# A nanobody interface on a cupin domain

An arginine projects from a strand of the target, an (S)-ureidoglycine aminohydrolase cupin domain-containing protein, into a cluster of aromatic side chains on a 121-residue nanobody (VHH). All structures and binding outcomes here are computed, and none has been checked by experiment.

Target sequence: MSNLTFVDQNNLPEPRKGQPAPDRLVEGNPQFLSWDIAQTADGVVRSGVWEATPGAYRSIKGETFEVCVILSGVSELTEDGCEPRRIGAGDSFVMHPGFVGTWKVIETTRKLWVCRD

Starting nanobody: QVQLQESGGGLVQPGGSLRLSCAASGFTLGDYDMSWVRQAPGEGREWVSSITGGEANLWYADSVKGRFTIARDNVKNTLYLLMDSLKSDDTAVYYCAKGRGFLLKSARTYWGQGTQVTVSS

Predicted structure:
């Protein structure tokens, strides 16, 4: 088995399908797709691709540290108590443990992510 | 000590519904990723659904999306799987697991004893 994995967005396998829990839904009916790409042997560090359709939901990281790169689409990320930040293709950011905010998907948004719990 | 106790399985006709419960003790269920996994006779274990800890995002296998609903009650420390439109292919022992479904090979995954769901015509 190779120790190099490529992420080919044009040839992703079957995704897991998800949605926010009812008490985390803010607006609309956003639907999630997630592709698991790679993880460490202990599963502590994980990586993949995520996609969400328009709508808004509460984003609460808890103990998760997550690096995100937006691949396509348009969203607005608002930490509680802070001003909204528009994010689109090419933007990158870190959601630190303890982050609490709202993710509003304006145009179907896809991100590459790496997280540690 | 972490303990998981499944219940609510049974015999049901195709098209029927069941609600599975998983009572958790020894940890706060809402703080952790929780999953339902099933095993049909002669098959390996198949991930069914997960709810992620802090974010409470709900994830489903393609085979159950639109028919099954994962839920939790943090006051009762209980995980649920609401199963509608049951098919014979859903016949399996259903397990509650502390952890993500794709991490089922990990020694860190805690399992209940399972509850049998049988869908027969």
């Amino acid at each position: 088995m190779s120790n190099l994995t490529f992420v080919d967005q044009n040839n992703l396998p079957e995704p897991r399908k998800g949605q926010p829990a009812p008490d985390r839904l803010v607006e609309g009916n956003p639907q999630f797709l997630s592709w698991d790409i790679a993880q460490t042997a202990d599963g502590v560090v994980r990586s993949g691709v995520w996609e969400a359709t328009p709508g808004a939901y509460r984003s609460i990281k808890g103990e998760t540290f997550e690096v995100c790169v937006i691949l396509s689409g348009v969203s607005e990320l608002t930490e509680d108590g802070c001003e909204p930040r528009r994010i689109g293709a090419g933007d990158s950011f870190v959601m630190h443990p303890g982050f609490v905010g709202t993710w509003k998907v304006i145009e179907t948004t896809r991100k590459l992510w790496v997280c540690r719990d | 000590q972490v303990q998981l106790q499944e219940s609510g399985g049974g015999l049901v006709q195709p098209g029927g519904s069941l609600r599975l419960s998983c009572a958790a003790s020894g940890f706060t269920l809402g703080d952790y990723d929780m999953s339902w996994v099933r095993q049909a006779p002669g098959e390996g274990r198949e991930w069914v659904s997960s709810i992620t800890g802090g974010e409470a995002n709900l994830w489903y296998a393609d085979s159950v999306k639109g028919r099954f609903t994962i839920a939790r009650d943090n006051v009762k420390n209980t995980l649920y799987l609401l199963m509608d439109s049951l098919k014979s292919d859903d016949t399996a022992v259903y397990y509650c697991a502390k952890g993500r479904g794709f991490l089922l090979k990990s020694a860190r995954t805690y399992w209940g004893q399972g509850t049998q769901v049988t869908v027969s015509s």

Numbering is sequential along each chain and follows no antibody scheme. The arginine is target Arg16, met by binder Trp47, Trp59 and Phe102. Nearby, binder Ala56, Leu58 and Tyr60 pair backbone to backbone with target Ala21, Gln19 and Lys17, respectively. Every substitution is in the binder, and each variant is built on and compared with the reference, the best design so far.

## The CDR2 strand and CDR3 position 102

The grip of the p.Ala56Lys, p.Asn57Trp variant on the target is predicted to loosen sharply. In the reference, Ala56 lies against target Arg24 and Asn57 against target Phe32, whereas the variant has no reliable bound pose. Charge repulsion between lysine and Arg24 or crowding by tryptophan could be responsible.

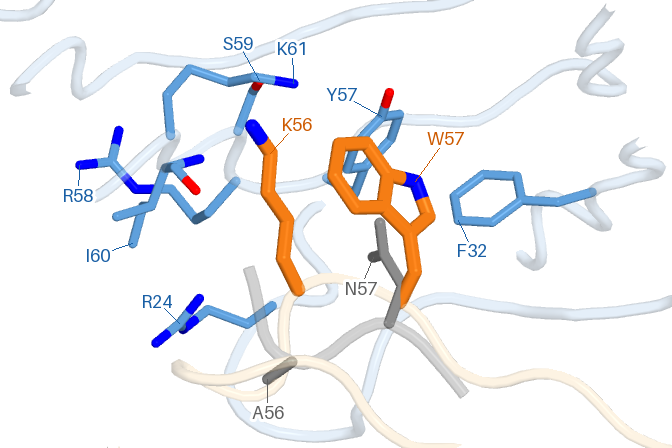
The p.Ala56Lys, p.Asn57Trp variant is laid onto the reference pose near target Arg24 and Phe32, with old side chains gray, new ones orange and target residues blue. Here and below, any dashes link polar atoms that lie close in one sampled model; the description keeps to bonds found in a majority of the models.

Incorporating p.Phe102Leu is expected to leave affinity about the same. The phenylalanine rests on target Arg16 and Asp36, while the leucine meets target Gln39. The aromatic ring therefore seems dispensable, though the reference stays as it is.

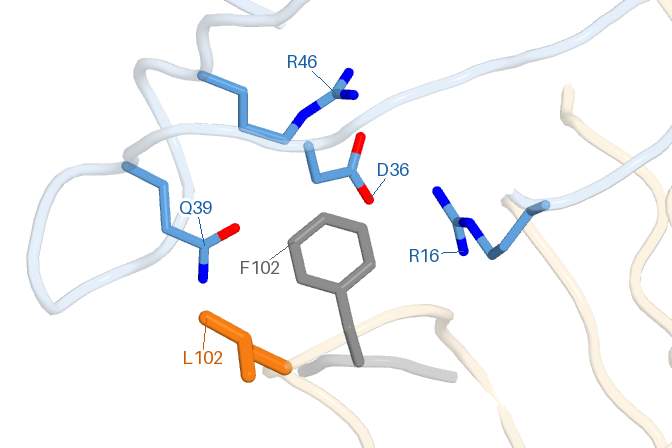
The p.Phe102Leu site is shown with target Arg16, Asp36 and Gln39.

With p.Leu58Lys, predicted binding is greatly diminished. Leu58 pairs with the backbone of target Gln19 and leans on target Ala21, and with lysine there the nanobody cannot be placed with confidence. A charge is probably hard to accommodate against this small nonpolar surface.

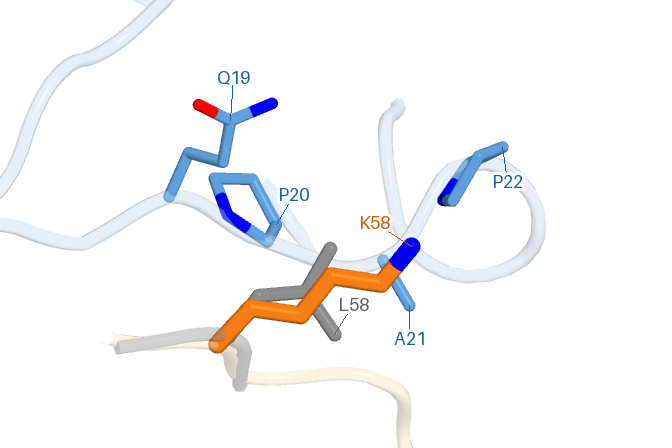
The p.Leu58Lys variant is laid onto the reference pose beside target Gln19 to Pro22.

Should p.Asn57Gln be adopted, the target is predicted to be held far more tightly. Glutamine keeps the amide and the contact with target Phe32 but is one methylene longer. Binder Trp59 now reaches target Trp50, and binder Glu55 gains a hydrogen bond to the backbone of target Ile60 while losing its backbone bond to target Arg24. The extra reach may let the surrounding loop settle better. This variant becomes the reference.

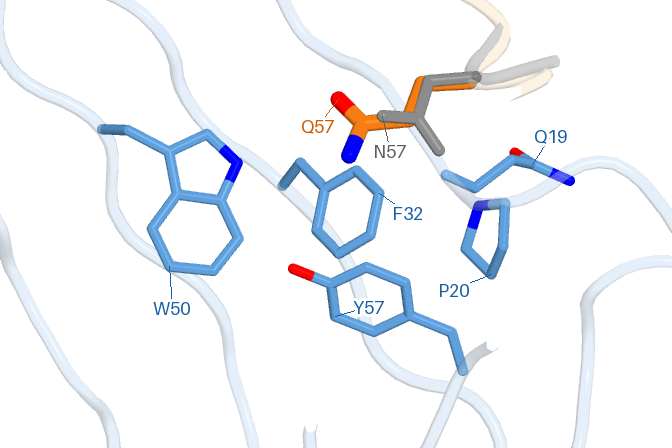
The p.Asn57Gln site is shown with target Phe32, Trp50 and Tyr57.

Swapped into the reference, p.Leu58Asp and p.Phe102Gln severely impair modelled binding. Leu58 had covered target Gln19 and Ala21, and Phe102 target Arg16 and Asp36, but no dependable complex remains. The lysine result makes a charge at position 58 the likelier cause, although this pair cannot prove it.

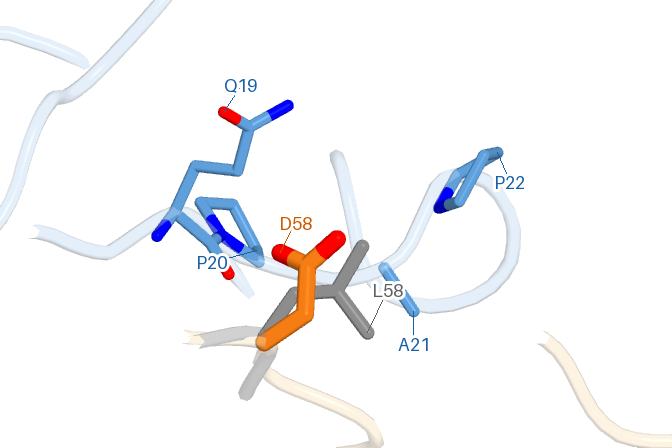
The variant carrying p.Leu58Asp is overlaid on the reference pose near target Gln19 and Ala21.

## The CDR3 flank and the middle of CDR2

The predicted grip of the p.Lys105Phe, p.Ser106Gln variant neither tightens nor loosens appreciably. Position 105 makes no lasting contact with either side chain, and position 106 moves its hydrogen bond from the backbone of target Asp42 to that of Ala41. CDR3 also picks up target Gly43 while giving up packing against Asp36, Gln39 and Arg46, which suggests it has several comparable ways to lie. Neither substitution is kept.

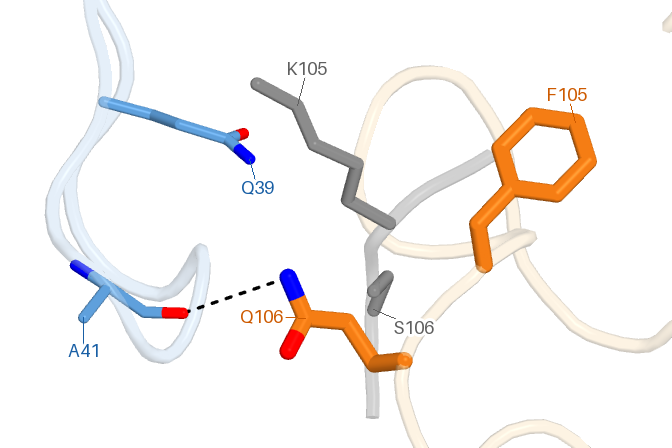
The p.Lys105Phe and p.Ser106Gln sites appear with target Gln39 and Ala41, with the old binder laid onto the new pose.

Incorporating p.Ala56Tyr is expected to reduce affinity greatly. Tyrosine retains alanine's backbone bond to target Ala21 and its contact with Arg24, but the neighbours suffer. Binder Gly54 loses its bond to Arg24, while binder Glu55 loses packing and a hydrogen bond at target Ile60 and approaches the like-charged target Glu66. The large ring appears to displace the turn.

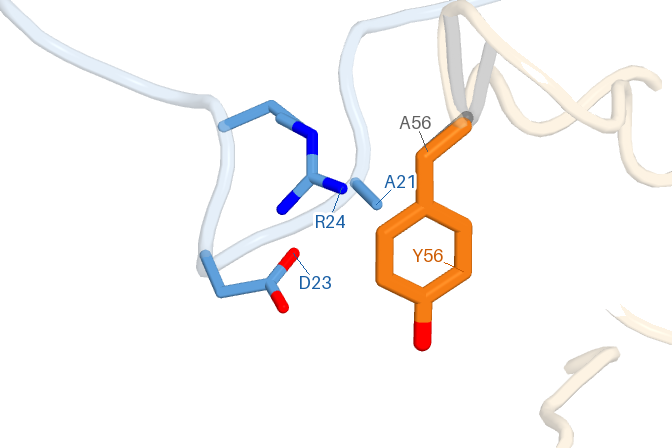
The p.Ala56Tyr site is shown with target Ala21, Asp23 and Arg24.

In the p.Trp59Asp mutant, computed binding is much diminished. The tryptophan spreads across target Arg16 to Gly18, Phe32 to Ser34, and Trp50, whereas the aspartate variant finds no convincing pose. A short carboxylate would cover little of this patch and is probably costly to strip of water.

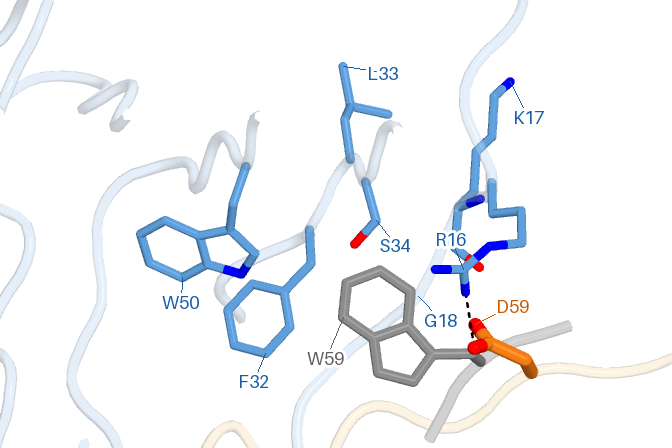
The p.Trp59Asp site is shown with target Arg16, Phe32 and Trp50.

Should p.Leu58His be adopted, the target is expected to be held far more weakly. Leucine's fit against target Gln19 and Ala21 gives way to an uncertain placement of the whole binder. Histidine is often neutral, so its polarity or flat shape may be enough to spoil the fit.

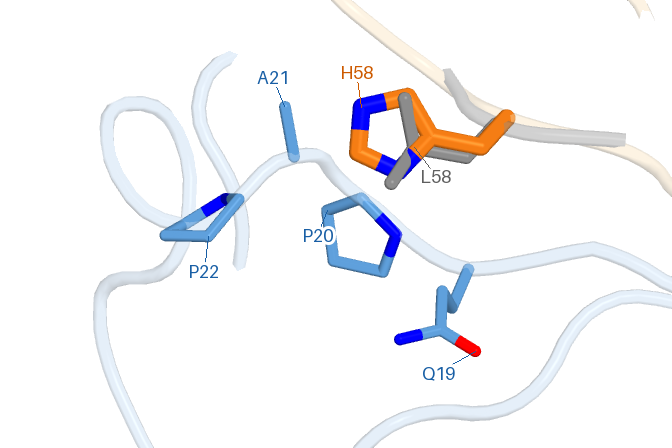
The p.Leu58His variant is laid onto the reference pose beside target Gln19 to Pro22.

Swapped into the reference, p.Ala56Gln and p.Phe102Gln impair predicted binding. Gln56 keeps alanine's contacts with target Ala21 and Arg24, while residue 102 leaves target Arg16 and Asp36 for Gln39. Added bulk at 56 or lost nonpolar packing at 102 could explain the decline, and the contacts do not settle which.

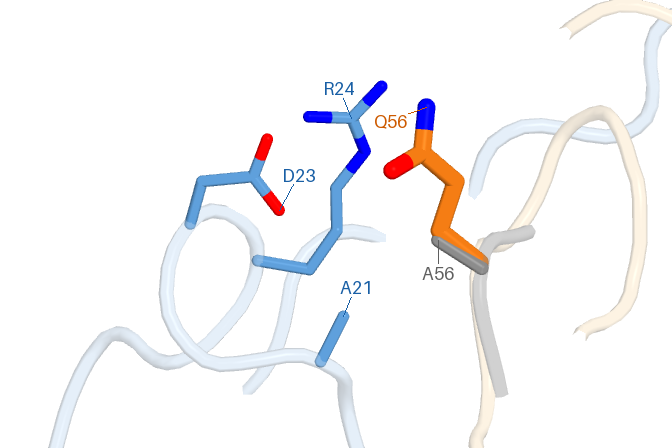
The p.Ala56Gln site is shown with target Ala21, Asp23 and Arg24.

The modelled grip of the p.Leu103Ser, p.Arg108Tyr variant tightens. Leu103 had rested on target Gln39, whereas serine only grazes it and target Arg16 and Asp36. Tyr108 gives up the arginine's contact with target Val44. Elsewhere, binder Leu58 gains target Pro20 and binder Glu55 loses a hydrogen bond to target Ile60. These contacts do not readily explain the gain, and neither substitution can be credited alone. Both enter the reference.

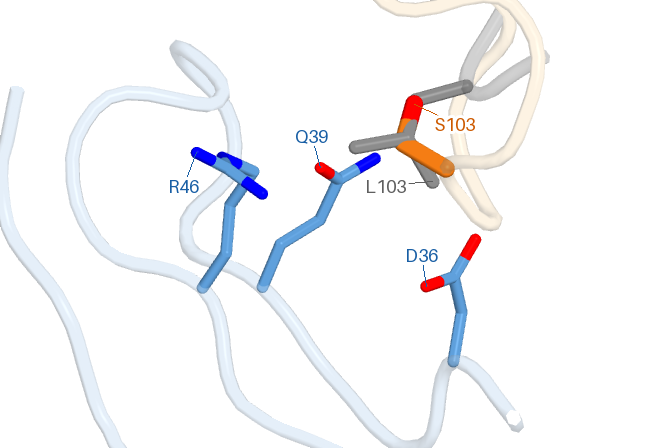
The p.Leu103Ser site is shown with target Asp36, Gln39 and Arg46.

## The target surface from Arg16 to Arg24, and around Lys61

Incorporating p.Ala56Gly and p.Phe102Leu is predicted to make no real difference to affinity. Glycine keeps the backbone bond to target Ala21 but loses the packing against Arg24, and leucine only brushes target Arg16 and Asp36, where phenylalanine lay firmly. Binder Glu55 and Trp59 also lose their links to target Ile60 and Trp50, respectively. The alanine methyl seems inessential, but the pair is not carried forward.

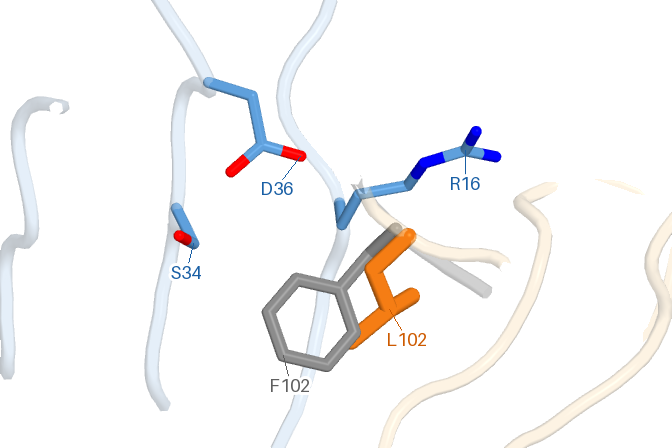
The p.Phe102Leu site is shown with target Arg16, Ser34 and Asp36.

With p.Leu58Phe and p.Leu104Pro, predicted binding is strongly diminished. In the reference, Leu58 spans target Gln19, Pro20 and Ala21, and Leu104 skims target Gln39. The variant yields no trustworthy pose. Phenylalanine may be too bulky despite being nonpolar, or proline may distort CDR3.

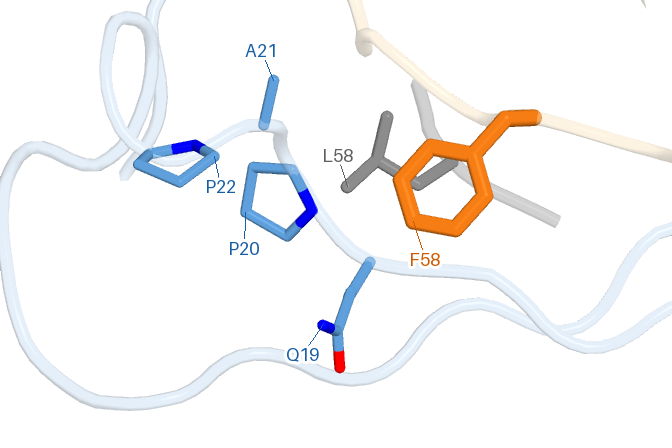
The p.Leu58Phe site is shown with target Gln19 to Pro22.

Should p.Glu55Tyr and p.Ser103Thr be adopted, the target is predicted to be held much more weakly. Glu55 forms a salt bridge with target Lys61, a backbone pairing with Ile60 and a hydrogen bond to Ser59. Tyrosine trades these for hydrogen bonds to target Thr64 and Glu66, and binder Trp59 slips off target Trp50. Thr103 stays as peripheral as serine, so the loss of glutamate is the more plausible cause, though it is not tested alone.

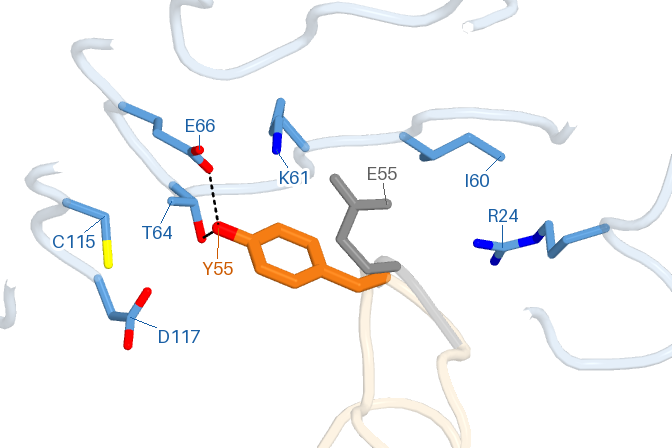
The p.Glu55Tyr site is shown with target Ile60, Lys61, Thr64 and Glu66.

Swapped into the reference, p.Leu58Ile and p.Leu104Asp impair computed binding. Isoleucine keeps the backbone bond to target Gln19 and the contact with Ala21, but no longer nestles against Gln19 or Pro20. Asp104 loses leucine's faint contact with target Gln39. Branching closer to the backbone may fit position 58 less well, although the aspartate could share the blame.

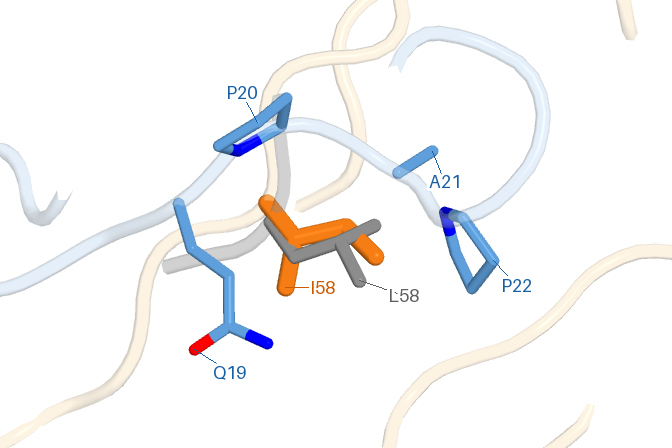
The p.Leu58Ile site is shown with target Gln19, Pro20 and Ala21.

The predicted grip of the p.Trp59Leu, p.Arg100Asn variant stays about the same. Leucine reaches only lightly into the tryptophan's patch. Meanwhile, position 100 exchanges a like-charge contact with target Arg46 for a hydrogen bond to target Arg16, binder Asp33 forms a salt bridge with Arg46, and binder Gln57 bonds to target Trp50. Polar gains may offset the lost packing. The reference is unchanged.

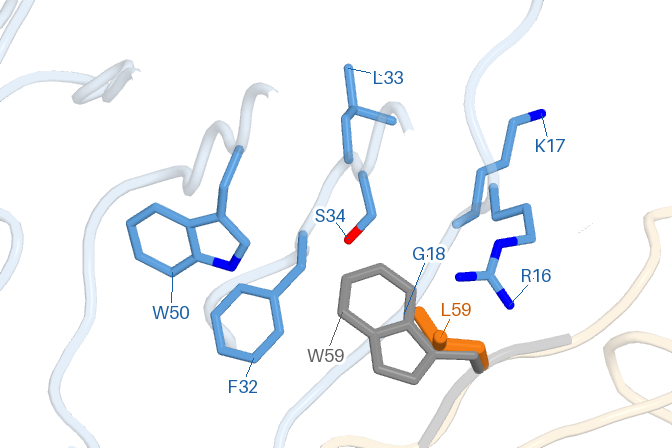
The p.Trp59Leu site is shown with target Arg16, Gly18, Ser34 and Trp50.

## The two ends of CDR2

Incorporating p.Gly54Arg and p.Phe102Leu is expected to boost affinity. Arg54 preserves glycine's backbone bond to target Arg24 and adds side-chain packing against target Gly62. Leu102 still lies on target Arg16 but loses the backbone bond to it and the contact with target Asp36. Because p.Phe102Leu alone is neutral in the starting design, the arginine's reach is the likelier benefit, although the background differs. Both substitutions join the reference.

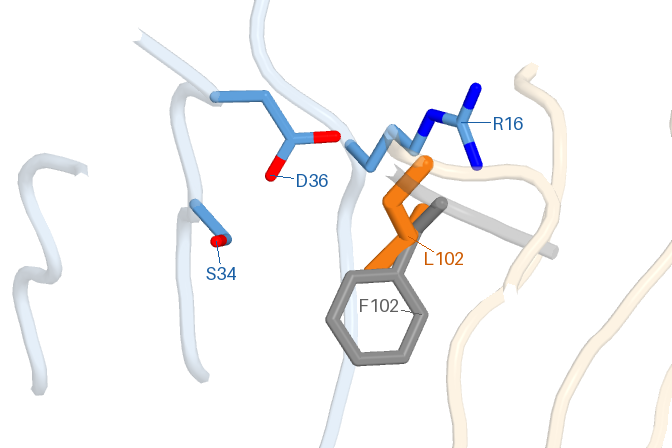
The p.Phe102Leu site appears beside target Arg16, Ser34 and Asp36.

In the p.Trp59Met mutant, modelled binding is preserved. Methionine still covers target Arg16 to Gly18 but not Phe32 to Ser34 or Trp50. Binder Asp33 gains a salt bridge to target Arg46, and binder Arg54 and Glu55 settle against target Ile60. A smaller nonpolar residue seems adequate, perhaps helped by these adjustments. The reference keeps tryptophan.

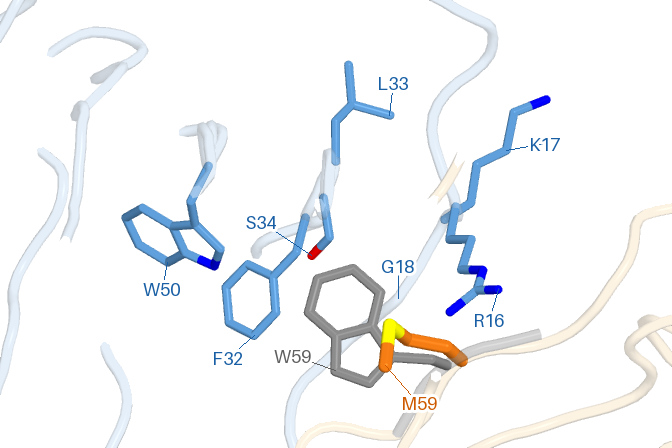
The p.Trp59Met site is shown with target Arg16 to Gly18, Phe32 and Trp50.

Should p.Ala56Ser be adopted, the target is expected to be held about equally tightly. Serine reproduces alanine's contacts with target Ala21 and Arg24, presumably because it is nearly as small. New CDR3 contacts with target Asp36, Ala38 and Ala41 bring no evident advantage, and alanine stays.

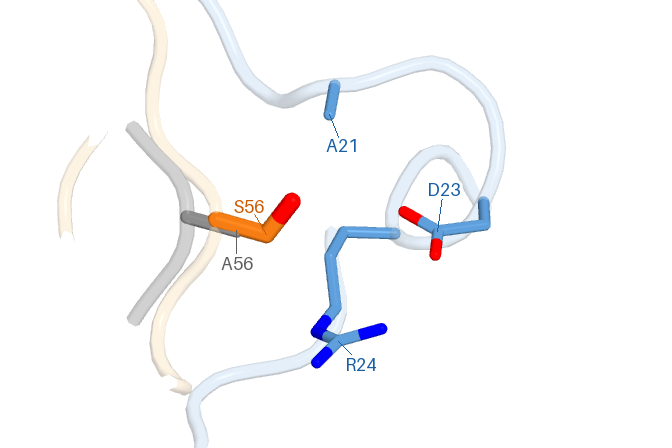
The p.Ala56Ser site is shown with target Ala21, Asp23 and Arg24.

## The whole interface

The best design overall carries p.Gly54Arg, p.Asn57Gln, p.Phe102Leu, p.Leu103Ser and p.Arg108Tyr. Its interface is modelled with confidence, and its predicted binding is far better than that of the starting nanobody.

Final sequence: QVQLQESGGGLVQPGGSLRLSCAASGFTLGDYDMSWVRQAPGEGREWVSSITGREAQLWYADSVKGRFTIARDNVKNTLYLLMDSLKSDDTAVYYCAKGRGLSLKSAYTYWGQGTQVTVSS

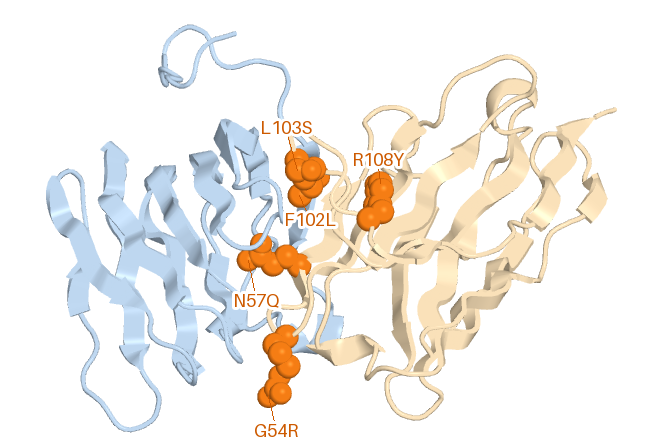
The final complex has the target in pale blue and the binder in pale orange, with side chains that differ from the start as orange spheres.

The predictions favor a binder whose residues 56, 58 and 60 pair their backbones with target Ala21, Gln19 and Lys17. Along this stretch they favor a small residue at 56, glutamine over asparagine at 57 against target Phe32, leucine at 58, and a sizeable nonpolar side chain at 59. Glutamate at 55, facing target Lys61, appears worth keeping. Arginine at 54 and the Ser103 and Tyr108 combination are supported only by paired substitutions, and CDR3 generally looks more forgiving than CDR2, with no need for a ring at 102.

The choices to avoid, by these predictions, are bulk at 56, aspartate at 59, and charged or ring-bearing residues at 58, where even the variant carrying isoleucine falls short.